An arginine on a short stretch of helix, next to an aspartate and a valine, marked the binding site on the target, a PIN domain-containing protein from Actinomycetes. The structures and binding outcomes described here were all predicted by computation, and none was measured.

Target sequence: MTRIVIDAQICVALIRHDVVLSAEHQLVAPAVLRSDVLNVLFGEVRAGRLSENQGRLELDQFAELKIRLLGDRVSRATAWKIARDLGWADPRPAEYLAVARLQADLLVTDDPHLLTGAKGITPVANRDALNQPPQLKISD

Starting minibinder: SIMISPSEAAELARRHFIAYVREYAKKKYSDAELERIFLEWFAPFLRALAEAEREGEELDLDDLLEFLENMEKEWLELQ

Structure prediction before any mutation:
């Protein structure tokens, strides 16, 4: 069982079946994921890339995904430190790094800022890792 | 507030989790099994504590207890 942190774009990719989840993975995320998914879908509707009805449907589909939402004072303090150390103006993206560092085995994201920021903090991979069973490093 | 070192945090996490599993898990585990389960479940946190130790950082005890309770509840829900 591999605990994987995902972000909003990966959630949307799962909803749209652009990526398939291996049964050996457990999805986790910080609680801000709910707001981030809302922002992504709402933005696509406002931009005319997604109809109002499809946006609502995808929000319902998000609610059906099996994702454990995590976060506490330790993870938020860790996110503060990460954002400060990386020079980020907004600690919200650092919550993904904090949950991954504290409670997960891998962060899966396509966001270049998270990919770069994760270096030295948590293992990170692109969306292709979700389709595969855990690629055991050494000590399975 | 009470501050705790990373080594104290690791030991508290171990004792707190083992006691939790003994009290709430339906299955009975040996001491050796409890130690393996703890190390596997808390591996990311223990690595983060090792980094905190090198940086001379401390943790707030109340924050740690909240974290441990959430980790333990998550573990139990997956059983």
């Amino acid at each position: 069982m591999t605990r994987i942190v995902i972000d909003a774009q990966i959630c949307v990719a799962l909803i749209r079946h652009d990526v398939v989840l291996s049964a050996e993975h457990q999805l986790v995320a910080p609680a801000v994921l709910r707001s981030d998914v809302l922002n992504v879908l709402f933005g696509e509707v406002r931009a005319g890339r997604l109809s109002e009805n499809q946006g609502r449907l995808e929000l319902d589909q998000f609610a059906e995904l099996k994702i454990r939402l995590l976060g506490d004072r330790v993870s938020r303090a860790t996110a503060w430190k990460i954002a400060r150390d990386l020079g980020w103006a907004d600690p919200r993206p650092a919550e993904y790094l904090a949950v991954a560092r504290l409670q997960a085995d891998l962060l899966v994201t396509d966001d270049p800022h998270l990919l770069t920021g994760a270096k030295g903090i948590t293992p990170v991979a692109n969306r292709d890792a979700l389709n595969q069973p855990p690629q055991l490093k050494i000590s399975d | 507030s009470i501050m705790i070192s990373p080594s104290e945090a690791a030991e508290l996490a171990r004792r707190h989790f083992i006691a939790y599993v003994r009290e709430y898990a339906k299955k009975k585990y040996s001491d050796a099994e409890l130690e393996r389960i703890f190390l596997e479940w808390f591996a990311p946190f223990l690595r983060a504590l090792a980094e905190a130790e090198r940086e001379g950082e401390e943790l707030d005890l109340d924050d740690l207890l909240e974290f441990l309770e959430n980790m333990e509840k998550e573990w139990l829900e997956l059983q």

The binder presented its second and third helices, and the loop between them, to that arginine, R73, and to the surrounding target surface. Each substitution was made in the binder and compared with the reference, the best design up to that point.

## Design 1: M71H

Binder M71, in the third helix, lay against target Q103. With M71H, predicted affinity fell. The complex could not be modelled with confidence, perhaps because a rigid, polar ring fitted less well than flexible methionine.

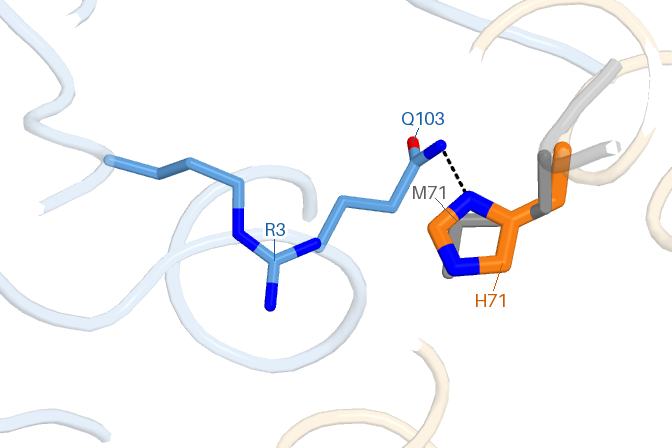
M71H near target R3 and Q103, with the old side chain gray, the new one orange and target residues blue. Each close-up shows one of several predicted models, with close polar atoms joined by dashes; the text counts only contacts that most of the models share.

## Design 2: A43G

A43, in the binder's second helix, had no lasting contact with the target. Against the reference, the A43G variant was predicted to bind more tightly, and it became the new reference. Glycine made no steady contact either, so the contacts did not explain the gain.

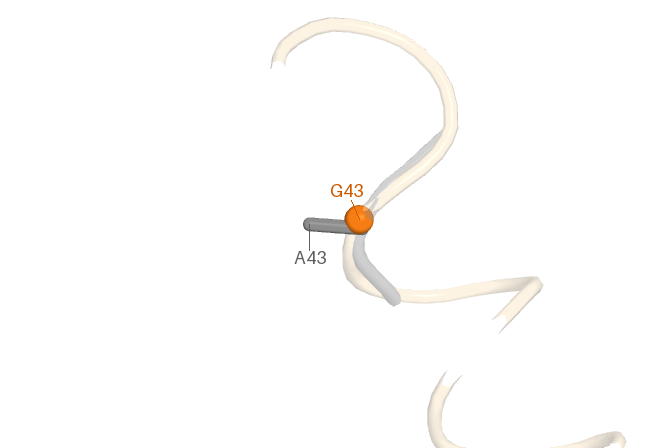
A43G, with no target residue near enough to draw.

## Design 3: E57Y

E57, in the binder's loop, rested against target K81 and formed a salt bridge with it. The modelled E57Y complex held together far less tightly than the reference. No reliable arrangement emerged, plausibly because tyrosine offered the lysine no opposite charge.

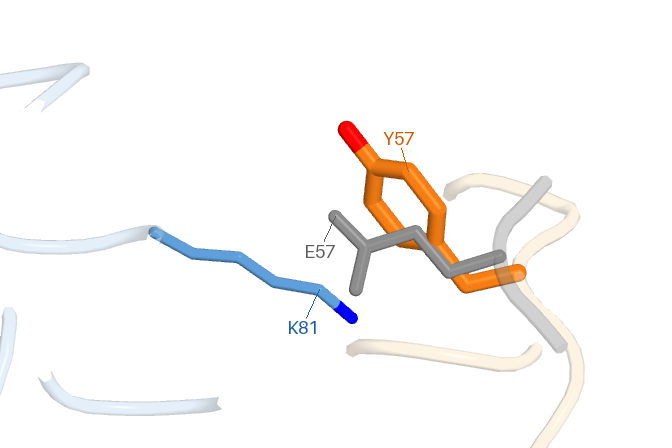
E57Y beside target K81.

## Design 4: D63F

D63, in the binder's third helix, lay against target R73 in a salt bridge. D63F lowered predicted affinity sharply. The binder's placement became uncertain, probably because a bulky, neutral ring could not replace a small carboxylate.

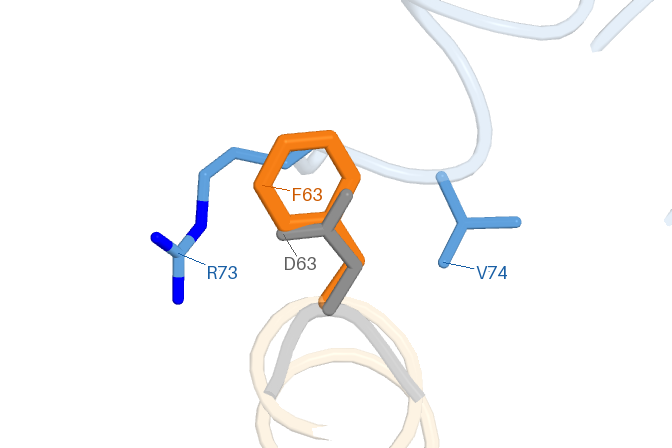
D63F near target R73 and V74.

## Design 5: D63G

D63G removed the same partner of target R73 without adding bulk. Compared with the reference, this variant was predicted to bind far more weakly. It too lacked a dependable model, suggesting that crowding alone did not account for the phenylalanine result.

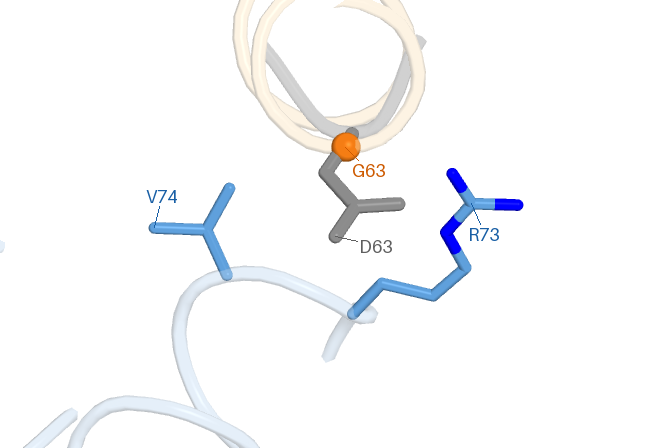
D63G near target R73 and V74.

## Design 6: E57S

E57S put a small polar residue in place of the glutamate paired with target K81. The computed complex was much weaker than the reference. Its geometry was unresolved, and since both large and small neutral residues fared badly, the missing charge was the likely cause.

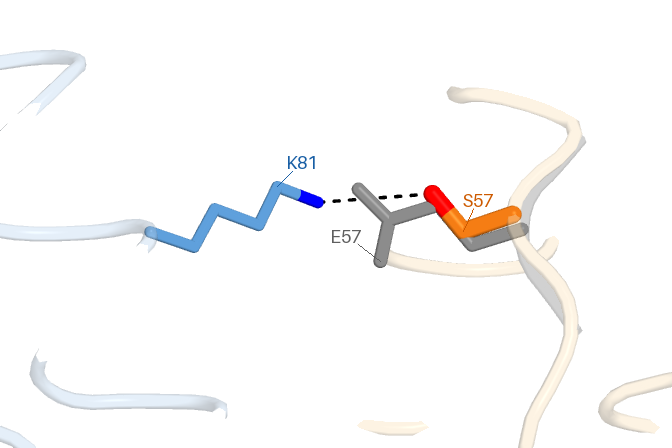
E57S beside target K81.

## Design 7: F45I

Binder F45, in the second helix, leaned on target L102, and their backbones shared a hydrogen bond. With F45I, predicted affinity dropped.

Isoleucine kept both interactions, but others disappeared: the reference's salt bridge from binder E55 to target K81, the packing of E57 against that lysine, and a hydrogen bond from binder E74 to target Q26. The smaller, branched side chain may have shifted how the binder sat.

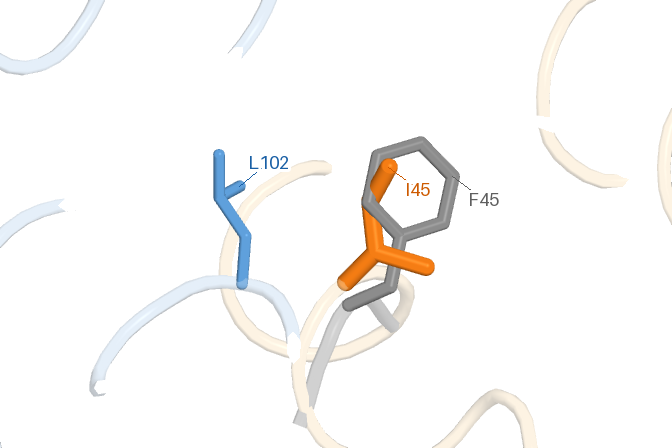
F45I against target L102.

## Design 8: M71V

M71V shortened the side chain touching target Q103. Set against the reference, the variant was a weaker binder in the prediction.

Valine still reached Q103, and binder E40 gained a backbone hydrogen bond to target R3. However, binder P44 left Q103, and the F45–L102 and E74–Q26 hydrogen bonds were lost. As with histidine, the position seemed to miss methionine's long, adaptable shape.

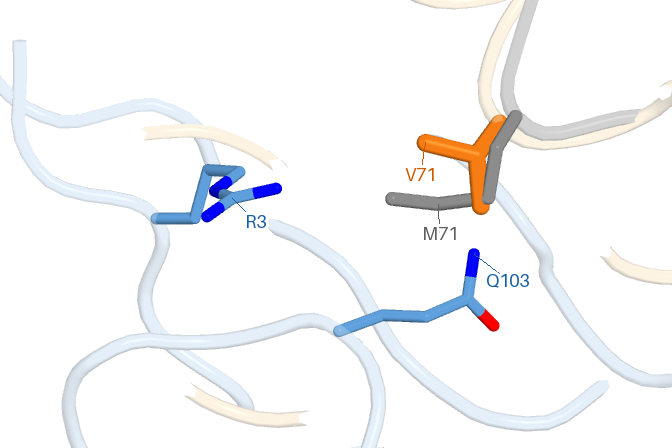
M71V near target R3 and Q103.

## Design 9: E66R

Binder E66, in the third helix, touched target D72 and R73, engaging the arginine through both a salt bridge and a hydrogen bond to its backbone. The E66R complex was predicted to be less tight than the reference.

The new arginine placed a positive charge close to R73, and the two probably repelled. Binder E74 gained contact with target L70 but lost its hydrogen bond to Q26, while binder D62 lost its backbone hydrogen bond to R73.

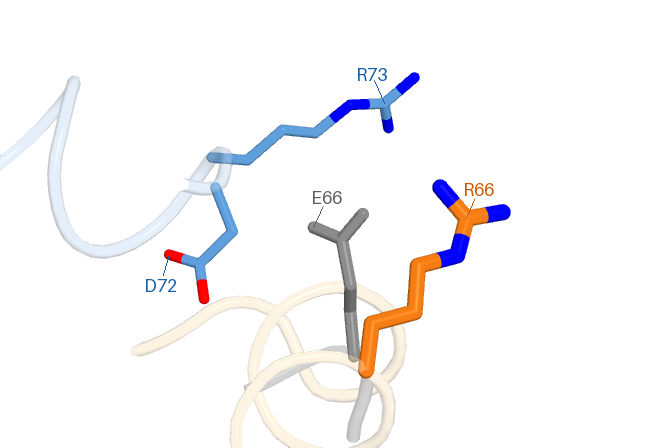
E66R near target D72 and R73.

## Design 10: E74N

In the reference, binder E74 hydrogen-bonded to target Q26 and lay along R68. E74N raised predicted affinity and joined A43G in the reference. Asparagine stayed against R68 but gave up the bond to Q26. The contacts offered no clear reason for the gain, though they implied that this position did not need a charge.

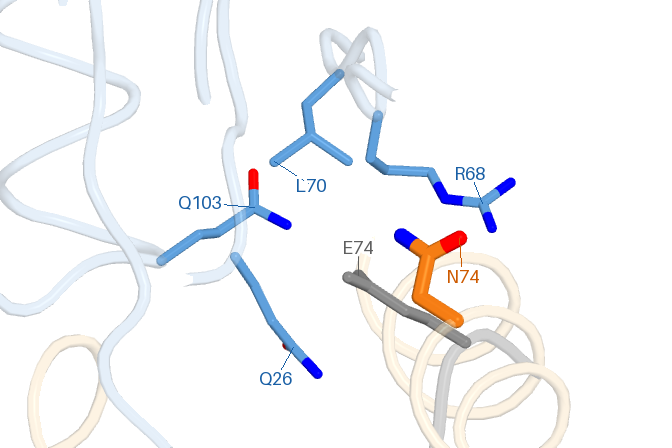
E74N among target Q26, R68, L70 and Q103.

## Design 11: F67N

Binder F67, in the third helix, nestled among target D72, V74, L102 and Q103. Relative to the reference, F67N was predicted to bind far more weakly. No trustworthy complex was obtained, presumably because a small amide could not cover the nonpolar surface of V74 and L102.

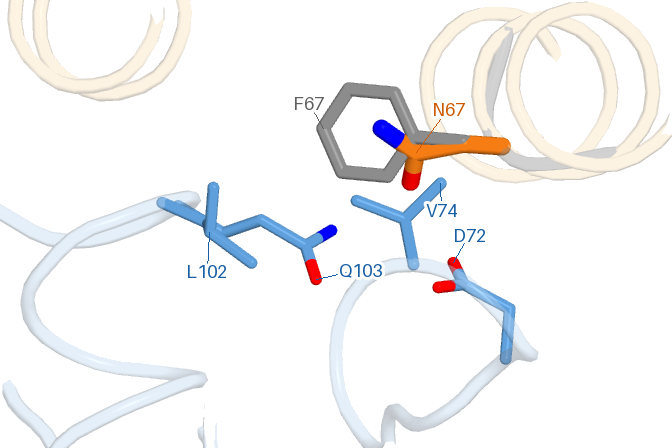
F67N, overlaid on the earlier design's pose, among target D72, V74, L102 and Q103.

## Design 12: E66D

E66D kept the charge of the residue engaging target D72 and R73 but shortened it by one carbon. The modelled complex bound less tightly than the reference. Aspartate only grazed D72 and no longer engaged R73, so this position apparently needed reach as well as negative charge.

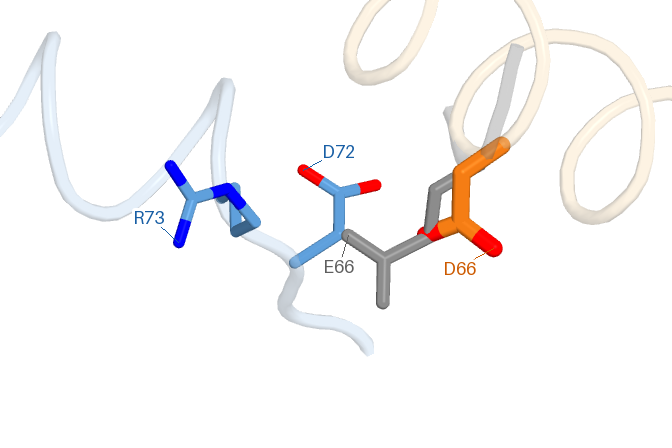
E66D near target D72 and R73.

## Design 13: E55Y

E55, in the binder's second helix, formed a salt bridge with target K81. With E55Y, computed affinity declined. Tyrosine found no stable contact, and the lost charge pair probably accounted for the penalty, which was milder than those at E57.

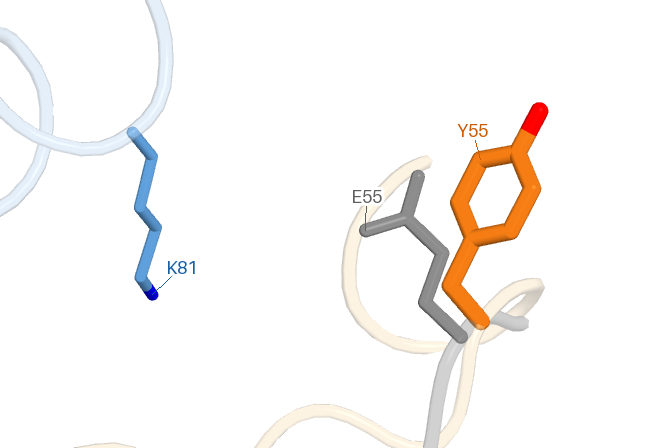
E55Y near target K81.

## Design 14: F67Y

F67Y added a hydroxyl to the ring lying among target D72, V74, L102 and Q103. Next to the reference, the variant's predicted binding was much weaker. The binder had no well-defined placement, suggesting that even with the ring retained, the patch could not accommodate an extra polar group.

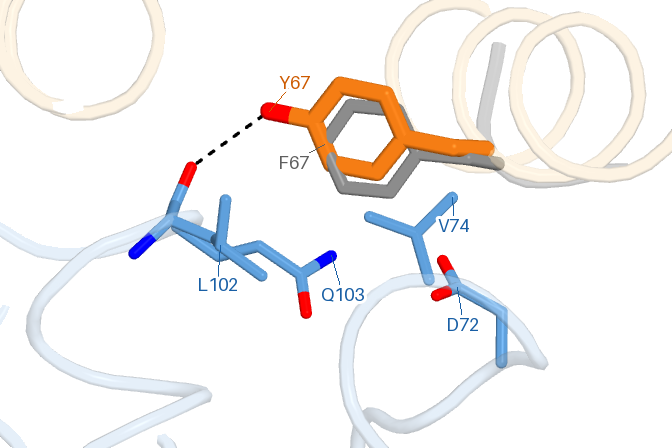
F67Y among target D72, V74, L102 and Q103.

## Design 15: D63E

D63E lengthened the acid paired with target R73. The resulting complex was predicted to be far weaker than the reference. It could not be modelled reliably despite the conserved charge. Together with phenylalanine and glycine, this pointed to a need for a carboxylate at aspartate's exact reach.

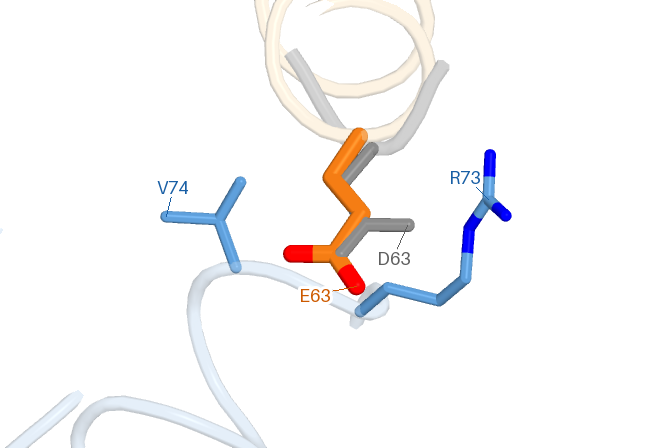
D63E near target R73 and V74.

## Design 16: F67E

F67E replaced the ring touching target D72, V74, L102 and Q103 with an acid. Predicted affinity fell steeply. The binding arrangement was again uncertain. Nearby D72 may have repelled the glutamate, but the feature common to all three substitutions here was added polarity against a partly nonpolar patch.

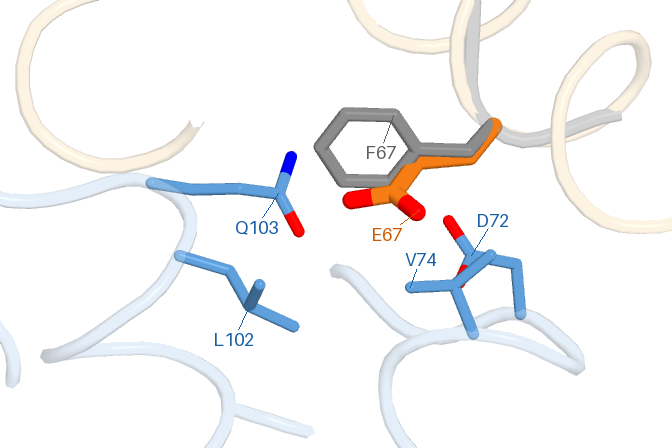
F67E, overlaid on the earlier design's pose, among target D72, V74, L102 and Q103.

## Design 17: E77A

E77, near the end of the binder's third helix, formed a salt bridge with target R68. In comparison with the reference, E77A was expected to bind more weakly. Alanine hardly reached the arginine, and losing the salt bridge was the likely cost.

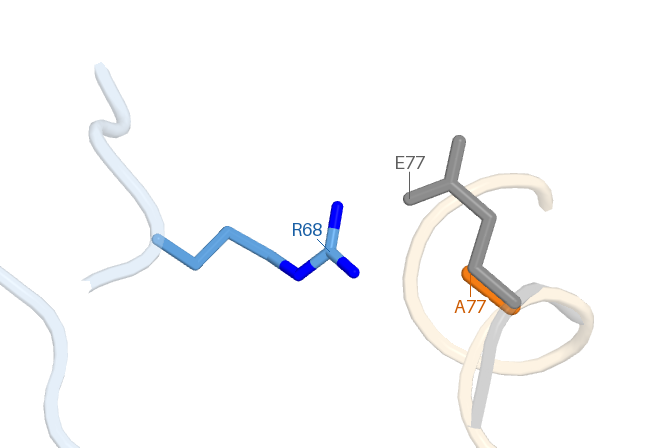
E77A beside target R68.

## Design 18: E77K

E77K reversed the charge facing target R68. The computed complex was far less tight than the reference. No convincing model resulted, and the larger penalty than with alanine was consistent with repulsion adding to the loss of attraction.

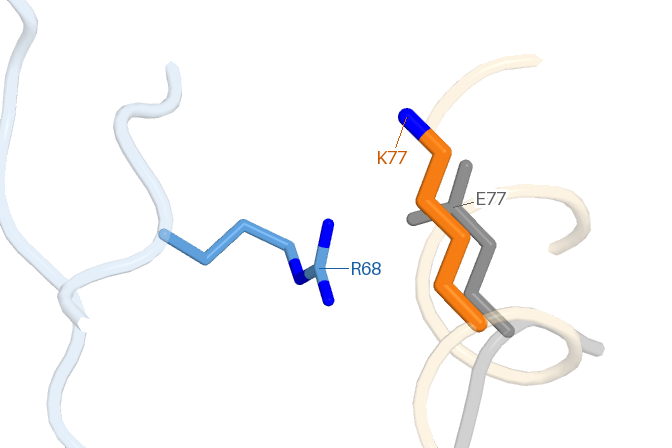
E77K beside target R68.

## Design 19: L78D

Binder L78, next to the C-terminal residue, rested against target Q26. L78D raised predicted affinity greatly and was carried forward.

Aspartate hydrogen-bonded to Q26 and formed a salt bridge with R68. Binder N74 also gained a backbone hydrogen bond to R68, and binder E51 regained contact with target R101. A short acid probably suited this polar, positively charged spot much better than leucine, whose side chain can form neither kind of bond.

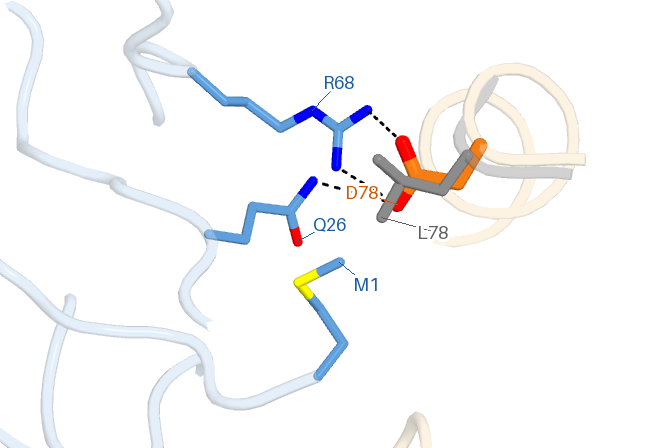
L78D near target M1, Q26 and R68.

## The resulting binder

The best design overall was A43G/E74N/L78D. It was predicted to bind far more tightly than the starting design, and its interface was modelled with confidence.

Final sequence: SIMISPSEAAELARRHFIAYVREYAKKKYSDAELERIFLEWFGPFLRALAEAEREGEELDLDDLLEFLENMEKNWLEDQ

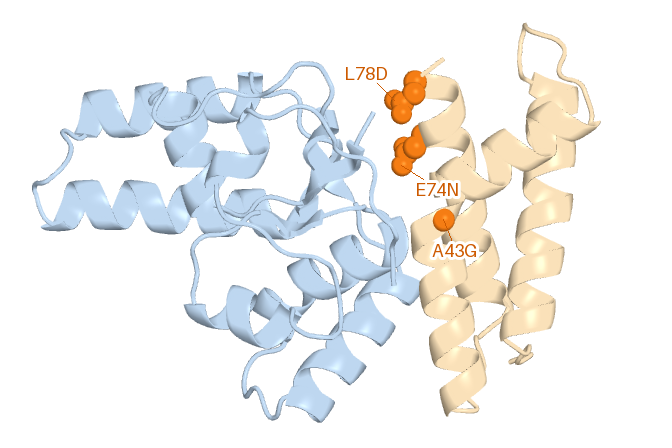
The whole final complex, with the target pale blue, the binder pale orange and the side chains that differ from the start as orange spheres.

## What the target wanted

The predictions favored acids of the proper length facing the target's basic residues. Target R73 called for a short aspartate at binder position 63 and a longer glutamate at 66. Target K81 was best met by glutamates at 55 and especially 57, and target R68 by E77 and D78, the latter also bonding to Q26.

Between these charge pairs, the predictions favored nonpolar packing: binder F67 against target D72, V74 and Q103, F45 against L102, and M71 against Q103. They also preferred G43 and N74, for reasons the contacts left unclear. Binder E40 and W41 at target R3, P44 at Q103 and A104, E51 at R101 and D62 at R73 completed the interface but were never varied.

The changes to avoid, by these predictions, were removing the acids at 55, 57, 63, 66 or 77, placing positive charges opposite target R68 or R73, adding polarity at 67, and reshaping the side chains at 45 or 71. Even exchanging aspartate and glutamate beside R73 weakened predicted binding.